Researcher: The target is a DUF1822 family protein from Cyanophyceae, possibly a single domain of it: MLVSFSHEQIQLGIKYEPSALVTEHLELCHYQVCGYWDEEDNFYEEITLPSPLSAELAIGAIGVTGKHRWIKLTFDLKADNQDGLNYQEPQKIGELTLTYNENLEFLDENWRLDVSCPLLIAKPQTQD

The starting binder is a nanobody, numbered sequentially along its chain: QVQLVESGGGLVQAGDSLRLSCAASGRTSGILAIGWFRQALGKEREFVAVIRINLGDTYYTDSVKGRFTISRDNAKNTVYLQMNSLKPEDTAVYYCARVLTSNKDLWPPAKYYNYWGQGTQVTVSS

Here is the predicted structure of the unmutated complex.
């Protein structure tokens, strides 16, 4: 069952500048993603993200699962020009989805990263 | 950024109970889960339990199931570890830490945690 989200809830997301949520999250995780499986089932103990990253809200979704209302925000992550001598468009390095409940409390994160991108430093699994 | 502080340790007898607290301060709104680890003298840090702060689901290592309970009080930004039926082999420094990954299969290894607290000593005498 879909429940209509209030106008106020949508405006709060817009008012708080959604890209700032990504900046906060990146600082909390120190620009590192731990324990990442790519689409080819390769495992990386750690992926270091370039700093700074820009985040652009690509998808905003609201819904209900059972009795729980949720908000999912999916951001495109882009790194700035790496060659100071020549302009280049920011390069998309992946996506981050942040999930919140209706009180804007953080529930979950999901990454989708382009591990072939040379701007990422991917550390493969170390055997113990 | 985030600071975690353990308390509640002490010296007890086998069979006793203790409750440990992990108080979180700073930028806590982005914390997915907090886990408890313990380290006995001369051993590596061992996973004990973890809880997702806002979803409330829990995971335990086998040796503590049925005896230890992890819980949270989000109004106080505090995670608890209730330890019942304590044994001498539970003697260790207990640490809390914030999990780095949303992949539940990776919650037991200590390397996927940060913001470790200073630890609180639990000593269980026979």
């Amino acid at each position: 069952m879909l429940v209509s989200f209030s106008h106020e809830q949508i405006q709060l997301g817009i008012k708080y500048e959604p890209s700032a949520l990504v900046t906060e999250h990146l600082e909390l995780c120190h620009y590192q993603v731990c324990g990442y499986w790519d689409e080819e089932d390769n495992f990386y103990e750690e992926i270091t993200l370039p700093s700074p990253l820009s985040a652009e809200l690509a998808i905003g979704a609201i819904g209900v699962t059972g009795k729980h209302r949720w908000i999912k925000l999916t951001f495109d992550l882009k790194a700035d020009n790496q060659d100071g001598l020549n302009y280049q468009e920011p390069q998309k390095i992946g996506e981050l989805t942040l999930t919140y409940n209706e009180n804007l409390e953080f529930l979950d994160e999901n990454w989708r990263l382009d591990v072939s991108c040379p701007l990422l430093i991917a550390k493969p699994q170390t055997q113990d | 950024q985030v600071q975690l502080v353990e308390s509640g340790g002490g010296l007890v007898q086998a069979g006793d109970s203790l409750r440990l607290s992990c108080a979180a301060s700073g930028r806590t709104s982005g914390i997915l889960a907090i886990g408890w680890f313990r380290q006995a003298l001369g051993k590596e840090r061992e996973f004990v339990a973890v809880i997702r702060i806002n979803l409330g689901d829990t995971y335990y290592t086998d040796s503590v199931k049925g005896r230890f309970t992890i819980s949270r009080d989000n109004a106080k930004n505090t995670v608890y570890l209730q330890m019942n039926s304590l044994k001498p082999e539970d003697t260790a420094v207990y640490y809390c830490a914030r999990v780095l990954t949303s992949n539940k299969d990776l919650w037991p290894p200590a390397k996927y945690y940060n913001y470790w607290g200073q630890g609180t000593q639990v000593t269980v005498s026979s």

How does it sit?

Modeller: The structures and outcomes here are all computed predictions, not measurements. CDR3 lies across the target's helical L28, loop residue H30 and strand residues C34, G35, F43 and E45. CDR1 reaches target E27, F106 and D108, while CDR2 meets target F106 and L107.

Researcher: Binder R27 in CDR1 forms a salt bridge with target E27, and L100 in CDR3 rests against target C34. Would R27Y/L100G strengthen binding?

Modeller: No, predicted binding weakens greatly, and no reliable pose emerges. Losing a charge pair and a packing side chain could both matter. We keep the starting design.

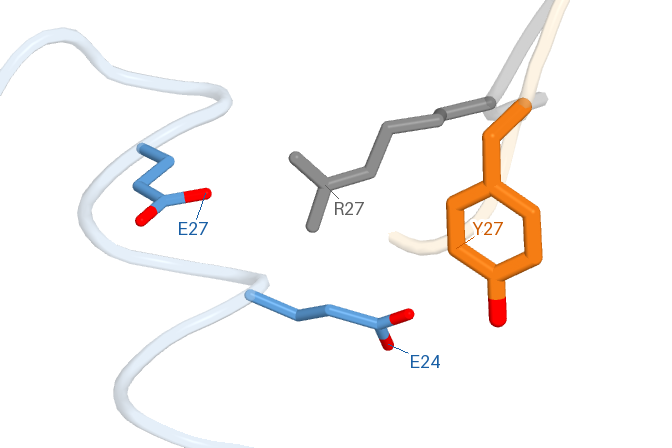
R27Y overlaid on the earlier pose near target E24 and E27, with the old side chain gray, the new one orange and target residues blue. In every panel, a dashed line is a polar contact in that particular model; the text follows the consensus of the predictions, so the two can differ.

Researcher: Binder G30, also in CDR1, only grazes target L28 and F106. Is R27K/G30Q tolerated without loss of affinity?

Modeller: Yes, predicted affinity even improves, making this the best design so far. K27 trades the salt bridge for packing against target E24. Q30 hydrogen-bonds to target H25 and Y100 and packs against H25 and F106. It plausibly fills space that glycine leaves empty, though the mutations share the credit.

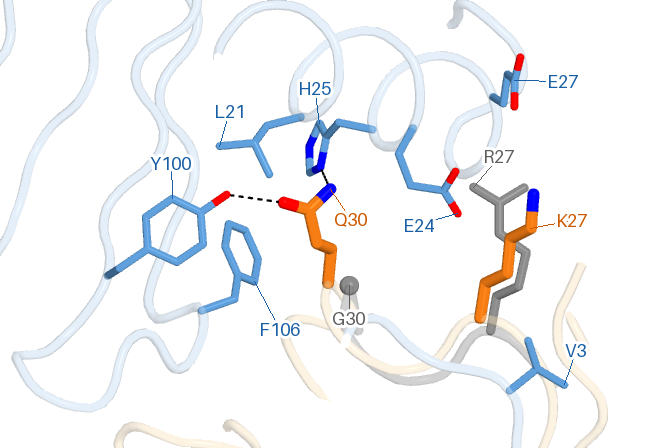
G30Q and R27K beside target E24, H25, Y100 and F106.

Researcher: Binder R52 in CDR2 brushes target D108, and Y112 in CDR3 packs against target C34. Would skipping R52H/Y112F mean missing a better binder?

Modeller: Yes, it is predicted to bind better and becomes the best design so far. H52 packs against target L107 and hydrogen-bonds to its backbone, F112 keeps the C34 contact, and binder S102 gains packing on target E109. Histidine may fit this strand better than the longer arginine, but its effect isn't isolated.

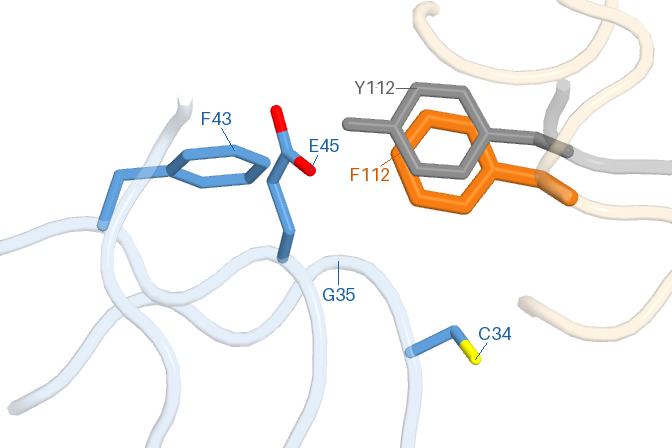
Y112F near target C34, G35, F43 and E45.

Researcher: Binder L32 in CDR1 leans on target F106, and L106 in CDR3 covers target G35 and F43. How does L32H/L106W alter the interaction?

Modeller: The predicted interaction is greatly diminished, with no dependable pose. Polar histidine may suit the aromatic contact poorly, or tryptophan may be too bulky. Both leucines stay.

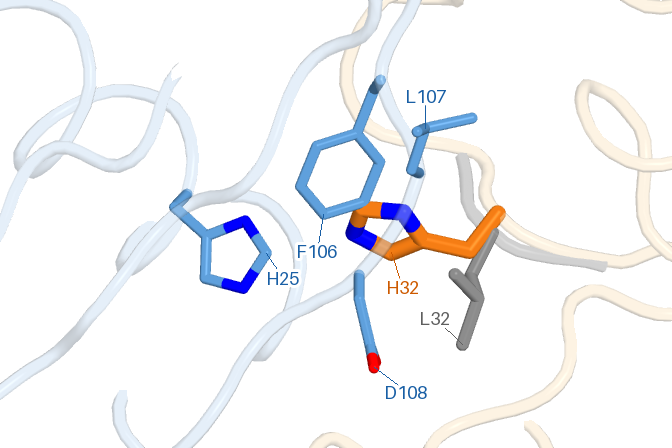
L32H overlaid on the earlier pose near target H25, F106, L107 and D108.

Researcher: Binder H52 holds target L107, while R98 in CDR3 packs against target L28 and bonds to its backbone. What does H52I/R98Y do to the bound state?

Modeller: It is strongly destabilised in the prediction, which finds no convincing pose. Isoleucine cannot make histidine's hydrogen bond, and tyrosine may not reproduce arginine's fit, so either could be responsible.

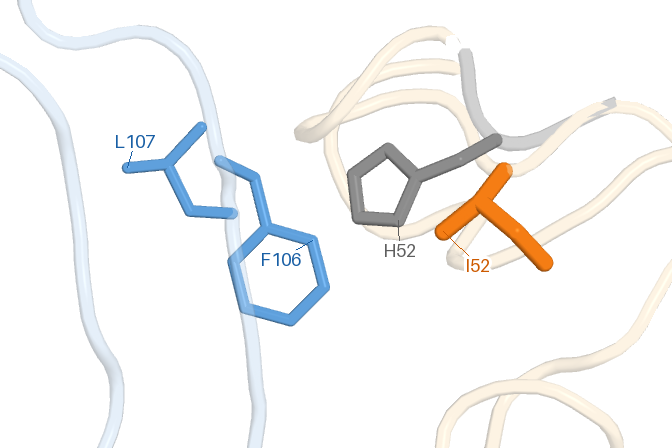
H52I overlaid on the earlier pose beside target F106 and L107.

Researcher: Should I expect L32Y alone, at the binder's contact with target F106, to boost binding?

Modeller: No, expect a decline. Y32 touches target F106, L107 and E109, but binder N54 loses its packing on F106. The larger ring may disturb its neighbours, so touching more residues need not help.

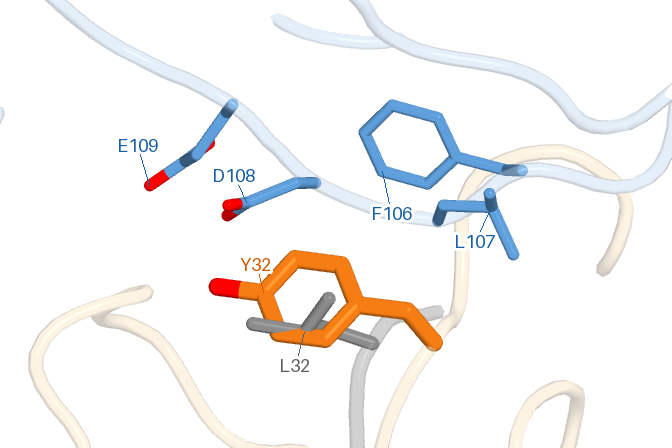
L32Y among target F106, L107, D108 and E109.

Researcher: Binder Q30 now bonds to target H25, Y100 and the L21 backbone, and packs against F106. Binder F112 sits on target C34. Would reverting both, Q30G/F112Y, strengthen binding?

Modeller: No, predicted binding weakens. G30 and Y112 hardly touch the target, and binder V2, K27 and S29 lose contacts with the target helix. At least one of Q30 and F112 evidently helps, and both stay.

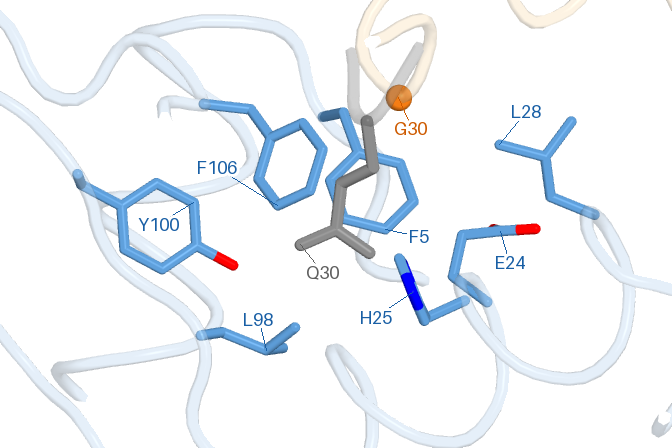
Q30G near target H25, L28, Y100 and F106.

Researcher: Binder S29 in CDR1 touches target S6 and hydrogen-bonds to E24, while binder L32 meets target F106. Is S29Y/L32F tolerated?

Modeller: No, much predicted affinity is lost. Y29 still bonds to target E24, and F32 touches target F106 and E109. However, binder V2 and Y115 lose their packing on target L28, and binder N54 on F106. The added rings may shift the binder.

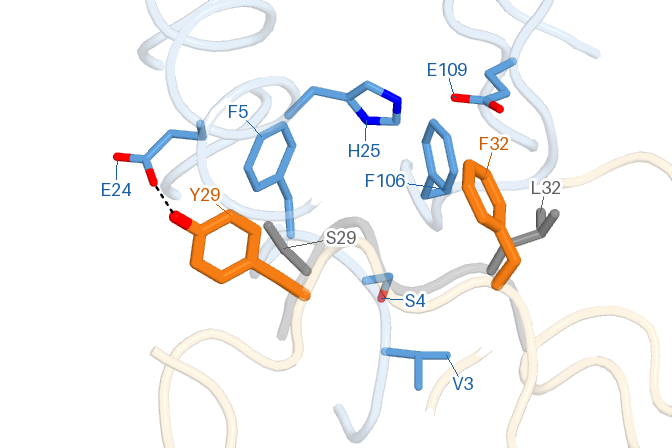
S29Y and L32F near target E24, H25, F106 and E109.

Researcher: Q30F/L100Y replaces the binder's hydrogen-bonding glutamine and its leucine on target C34. Would I miss a better binder by dropping it?

Modeller: No, predicted binding falls sharply. F30 packs widely, against target L21, E24, H25, L28 and F106, and binder Y100 keeps the C34 contact. But glutamine's hydrogen bonds vanish, as does binder S29's, and binder N54 and R98 lose packing. Extra bulk seems a poor trade for those interactions.

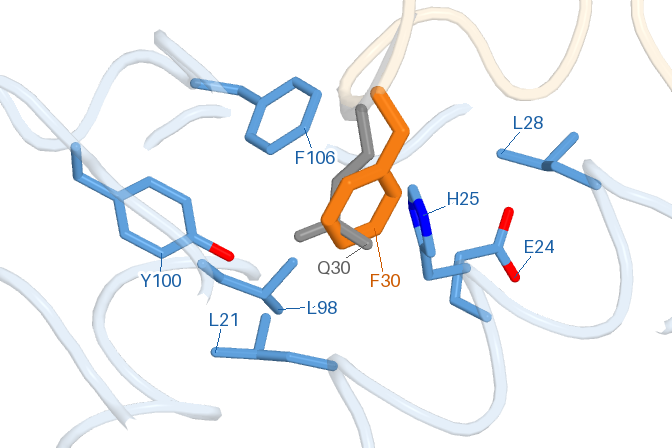
Q30F among target L21, E24, H25, L28 and F106.

Researcher: Binder T28 in CDR1 has no lasting contact. Y115 in CDR3 packs against target L28 and H30 and hydrogen-bonds to H30. How does T28L/Y115F alter the interaction?

Modeller: It is diminished in the prediction. The new leucine finds no steady partner, and F115 keeps only the H30 packing. Binder S29 switches from target E24 to E105 and F106, while binder V2 and K27 lose helix contacts. Either mutation could be loosening the hold on that helix.

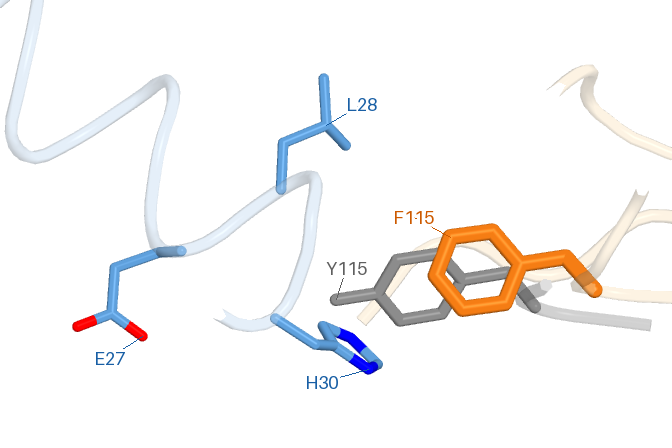
Y115F beside target E27, L28 and H30.

Researcher: Binder L32 rests on target F106, and binder R98 on target L28. How would you characterise the bound state with L32S/R98L?

Modeller: As heavily destabilised, with no trustworthy pose predicted. Both side chains get shorter, probably removing support at both sites.

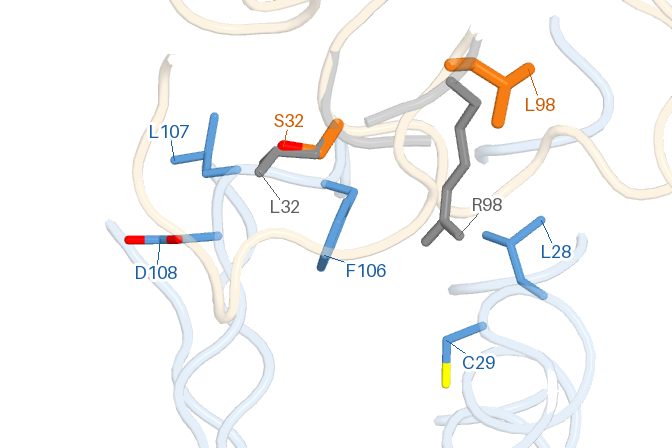
L32S and R98L overlaid on the earlier pose near target L28, C29 and F106.

Researcher: Binder S29 bonds to target E24, and K111 in CDR3 forms a salt bridge with target E45. Should I expect a boost from S29L/K111N?

Modeller: No, a decline is predicted. L29 scarcely reaches E24, and N111 has no steady partner. Binder F112 gains target G35 and F43, but binder Y115 slips off target L28. Losing polar links to two glutamates is a plausible cause.

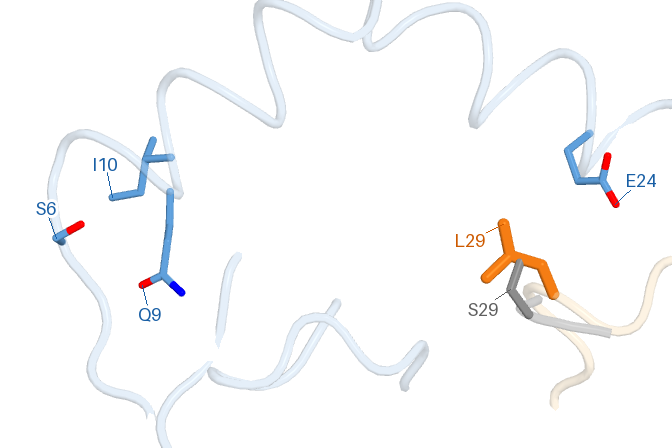
S29L near target S6, Q9, I10 and E24.

Researcher: Binder K27 lies against target E24, and binder Y115 against target L28 and H30. Would K27L/Y115P bind more strongly?

Modeller: No, far more weakly by prediction, with no credible pose. A positive charge disappears beside an acidic helix, while proline removes the aromatic ring and constrains the backbone. Either might explain it.

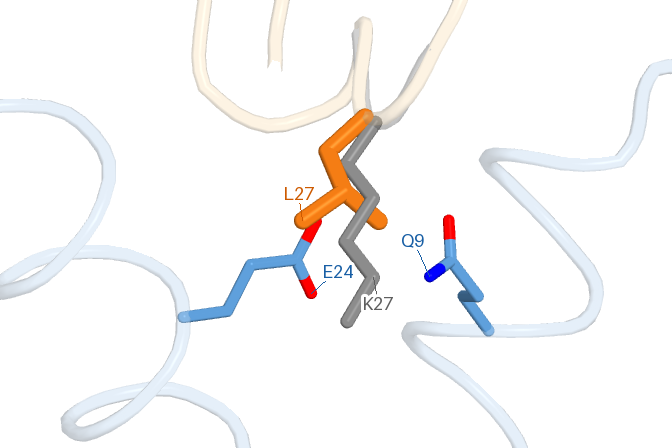
K27L overlaid on the earlier pose near target Q9 and E24.

Researcher: Binder L100 packs against target C34. Is L100Q tolerated?

Modeller: Yes, and predicted affinity improves, giving a new best design so far. Q100 keeps that packing, adds target C29, and hydrogen-bonds to the backbone of target C29 and Q32. Its amide apparently satisfies backbone groups that leucine cannot. That seems to outweigh losing binder N54's packing on target F106 and R98's bond to target L28.

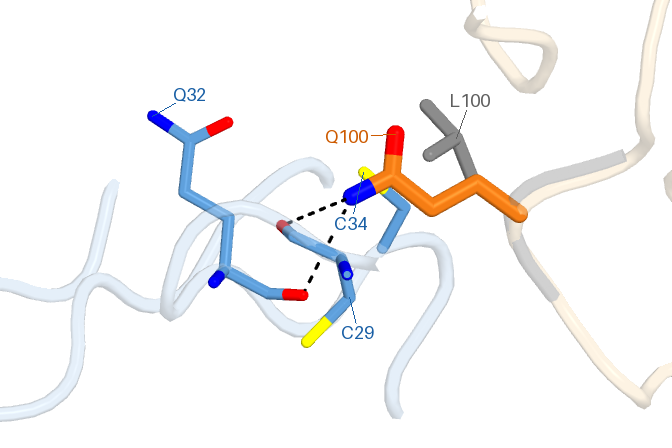
L100Q beside target C29, Q32 and C34.

Researcher: Binder Y115 now packs against target L28 and H30, and bonds to H30 and the L28 backbone. Would leaving out Y115H cost me a better binder?

Modeller: No, it is predicted to bind about the same, so tyrosine stays. H115 keeps only the L28 packing, while binder R98 regains its bond to that residue's backbone, perhaps compensating. Tyrosine's hydrogen bonds appear replaceable.

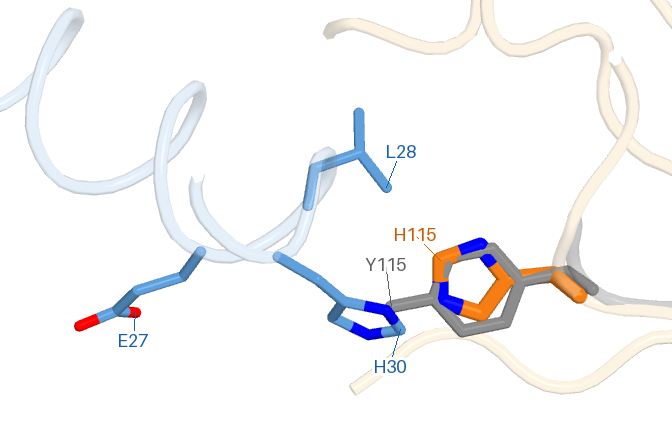
Y115H beside target E27, L28 and H30.

Researcher: Binder R98 and Y115 both press against target L28. How does R98V/Y115N alter the interaction?

Modeller: The modelled interaction is much diminished, and the binder adopts a different pose. Neither new residue has a steady contact, suggesting that these shorter side chains cannot hold L28.

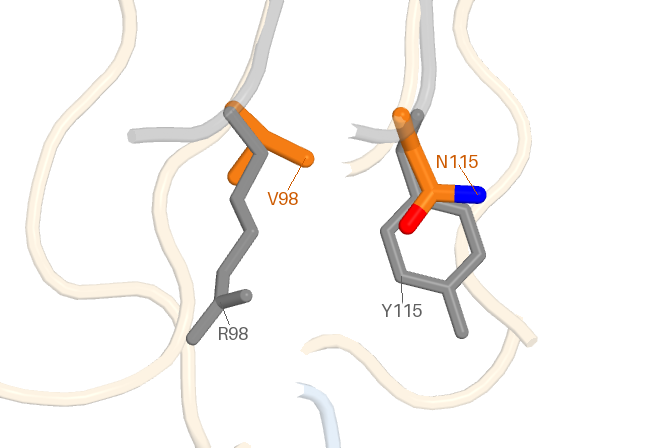
Y115N and R98V, with the old binder overlaid on the new pose and no target residue close enough to draw.

Researcher: At those same contacts with target L28, what does R98E/Y115N do to the bound state?

Modeller: It is greatly destabilised in the prediction. E98 still touches L28, but N115 barely reaches the target. Despite new contacts elsewhere, binder Q100 and T101 lose their bonds to the backbone of target C29 and C34, respectively. Both Y115N designs also replace R98, so the causes remain entangled.

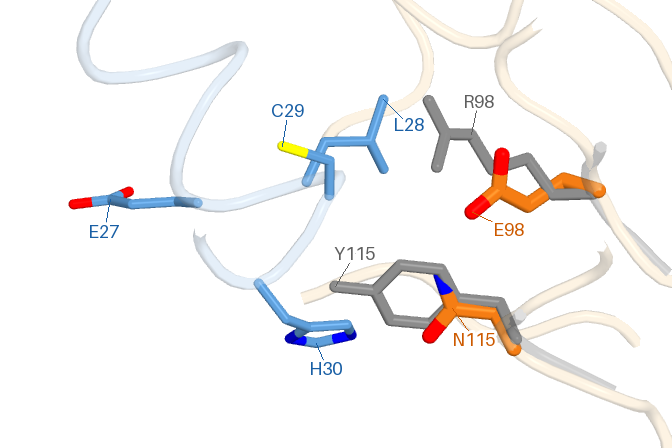
Y115N and R98E near target E27, L28, C29 and H30.

Researcher: Binder T101 in CDR3 hydrogen-bonds to the backbone of target C34. Should I expect T101E to boost binding?

Modeller: No, expect a steep decline, with no reliable pose. Glutamate is longer, charged and lacks threonine's hydroxyl donor, so it probably fits poorly against this strand.

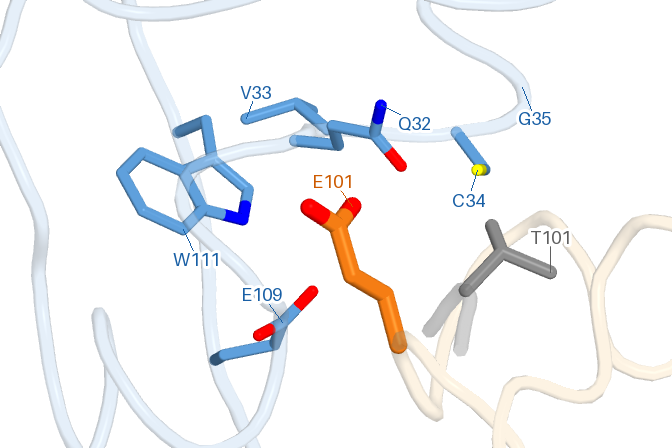
T101E overlaid on the earlier pose near target Q32, C34, G35 and E109.

Researcher: Which design is best overall?

Modeller: The one carrying R27K/G30Q/R52H/L100Q/Y112F, which has a confident modelled interface and is predicted to bind far better than the start: QVQLVESGGGLVQAGDSLRLSCAASGKTSQILAIGWFRQALGKEREFVAVIHINLGDTYYTDSVKGRFTISRDNAKNTVYLQMNSLKPEDTAVYYCARVQTSNKDLWPPAKFYNYWGQGTQVTVSS

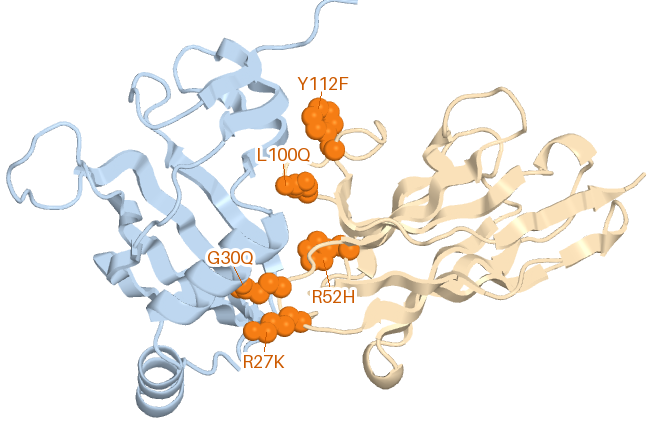
The final complex, with the target pale blue, the binder pale orange and the side chains that differ from the start as orange spheres.

Researcher: What does this target want from a binder?

Modeller: The predictions favor polar side chains that reach its backbone. The clearest cases are binder Q100, bonding to target C29 and Q32, and binder T101, bonding to target C34. Binder Q30 at target L21 and Y100, and binder H52 at target L107, fit the same theme, although each arrives with a second mutation.

Around those bonds, they favor leucine at binder 32 against target F106, and arginine at 98 with tyrosine or histidine at 115 against target L28. Paired mutations more tentatively support binder L106 and F112 over the target's strands, S29 facing target E24, and K111 facing target E45. They argue against rings at binder 32, glutamate at 101, shortening 98 and 115 together, and adding bulk at the cost of existing hydrogen bonds.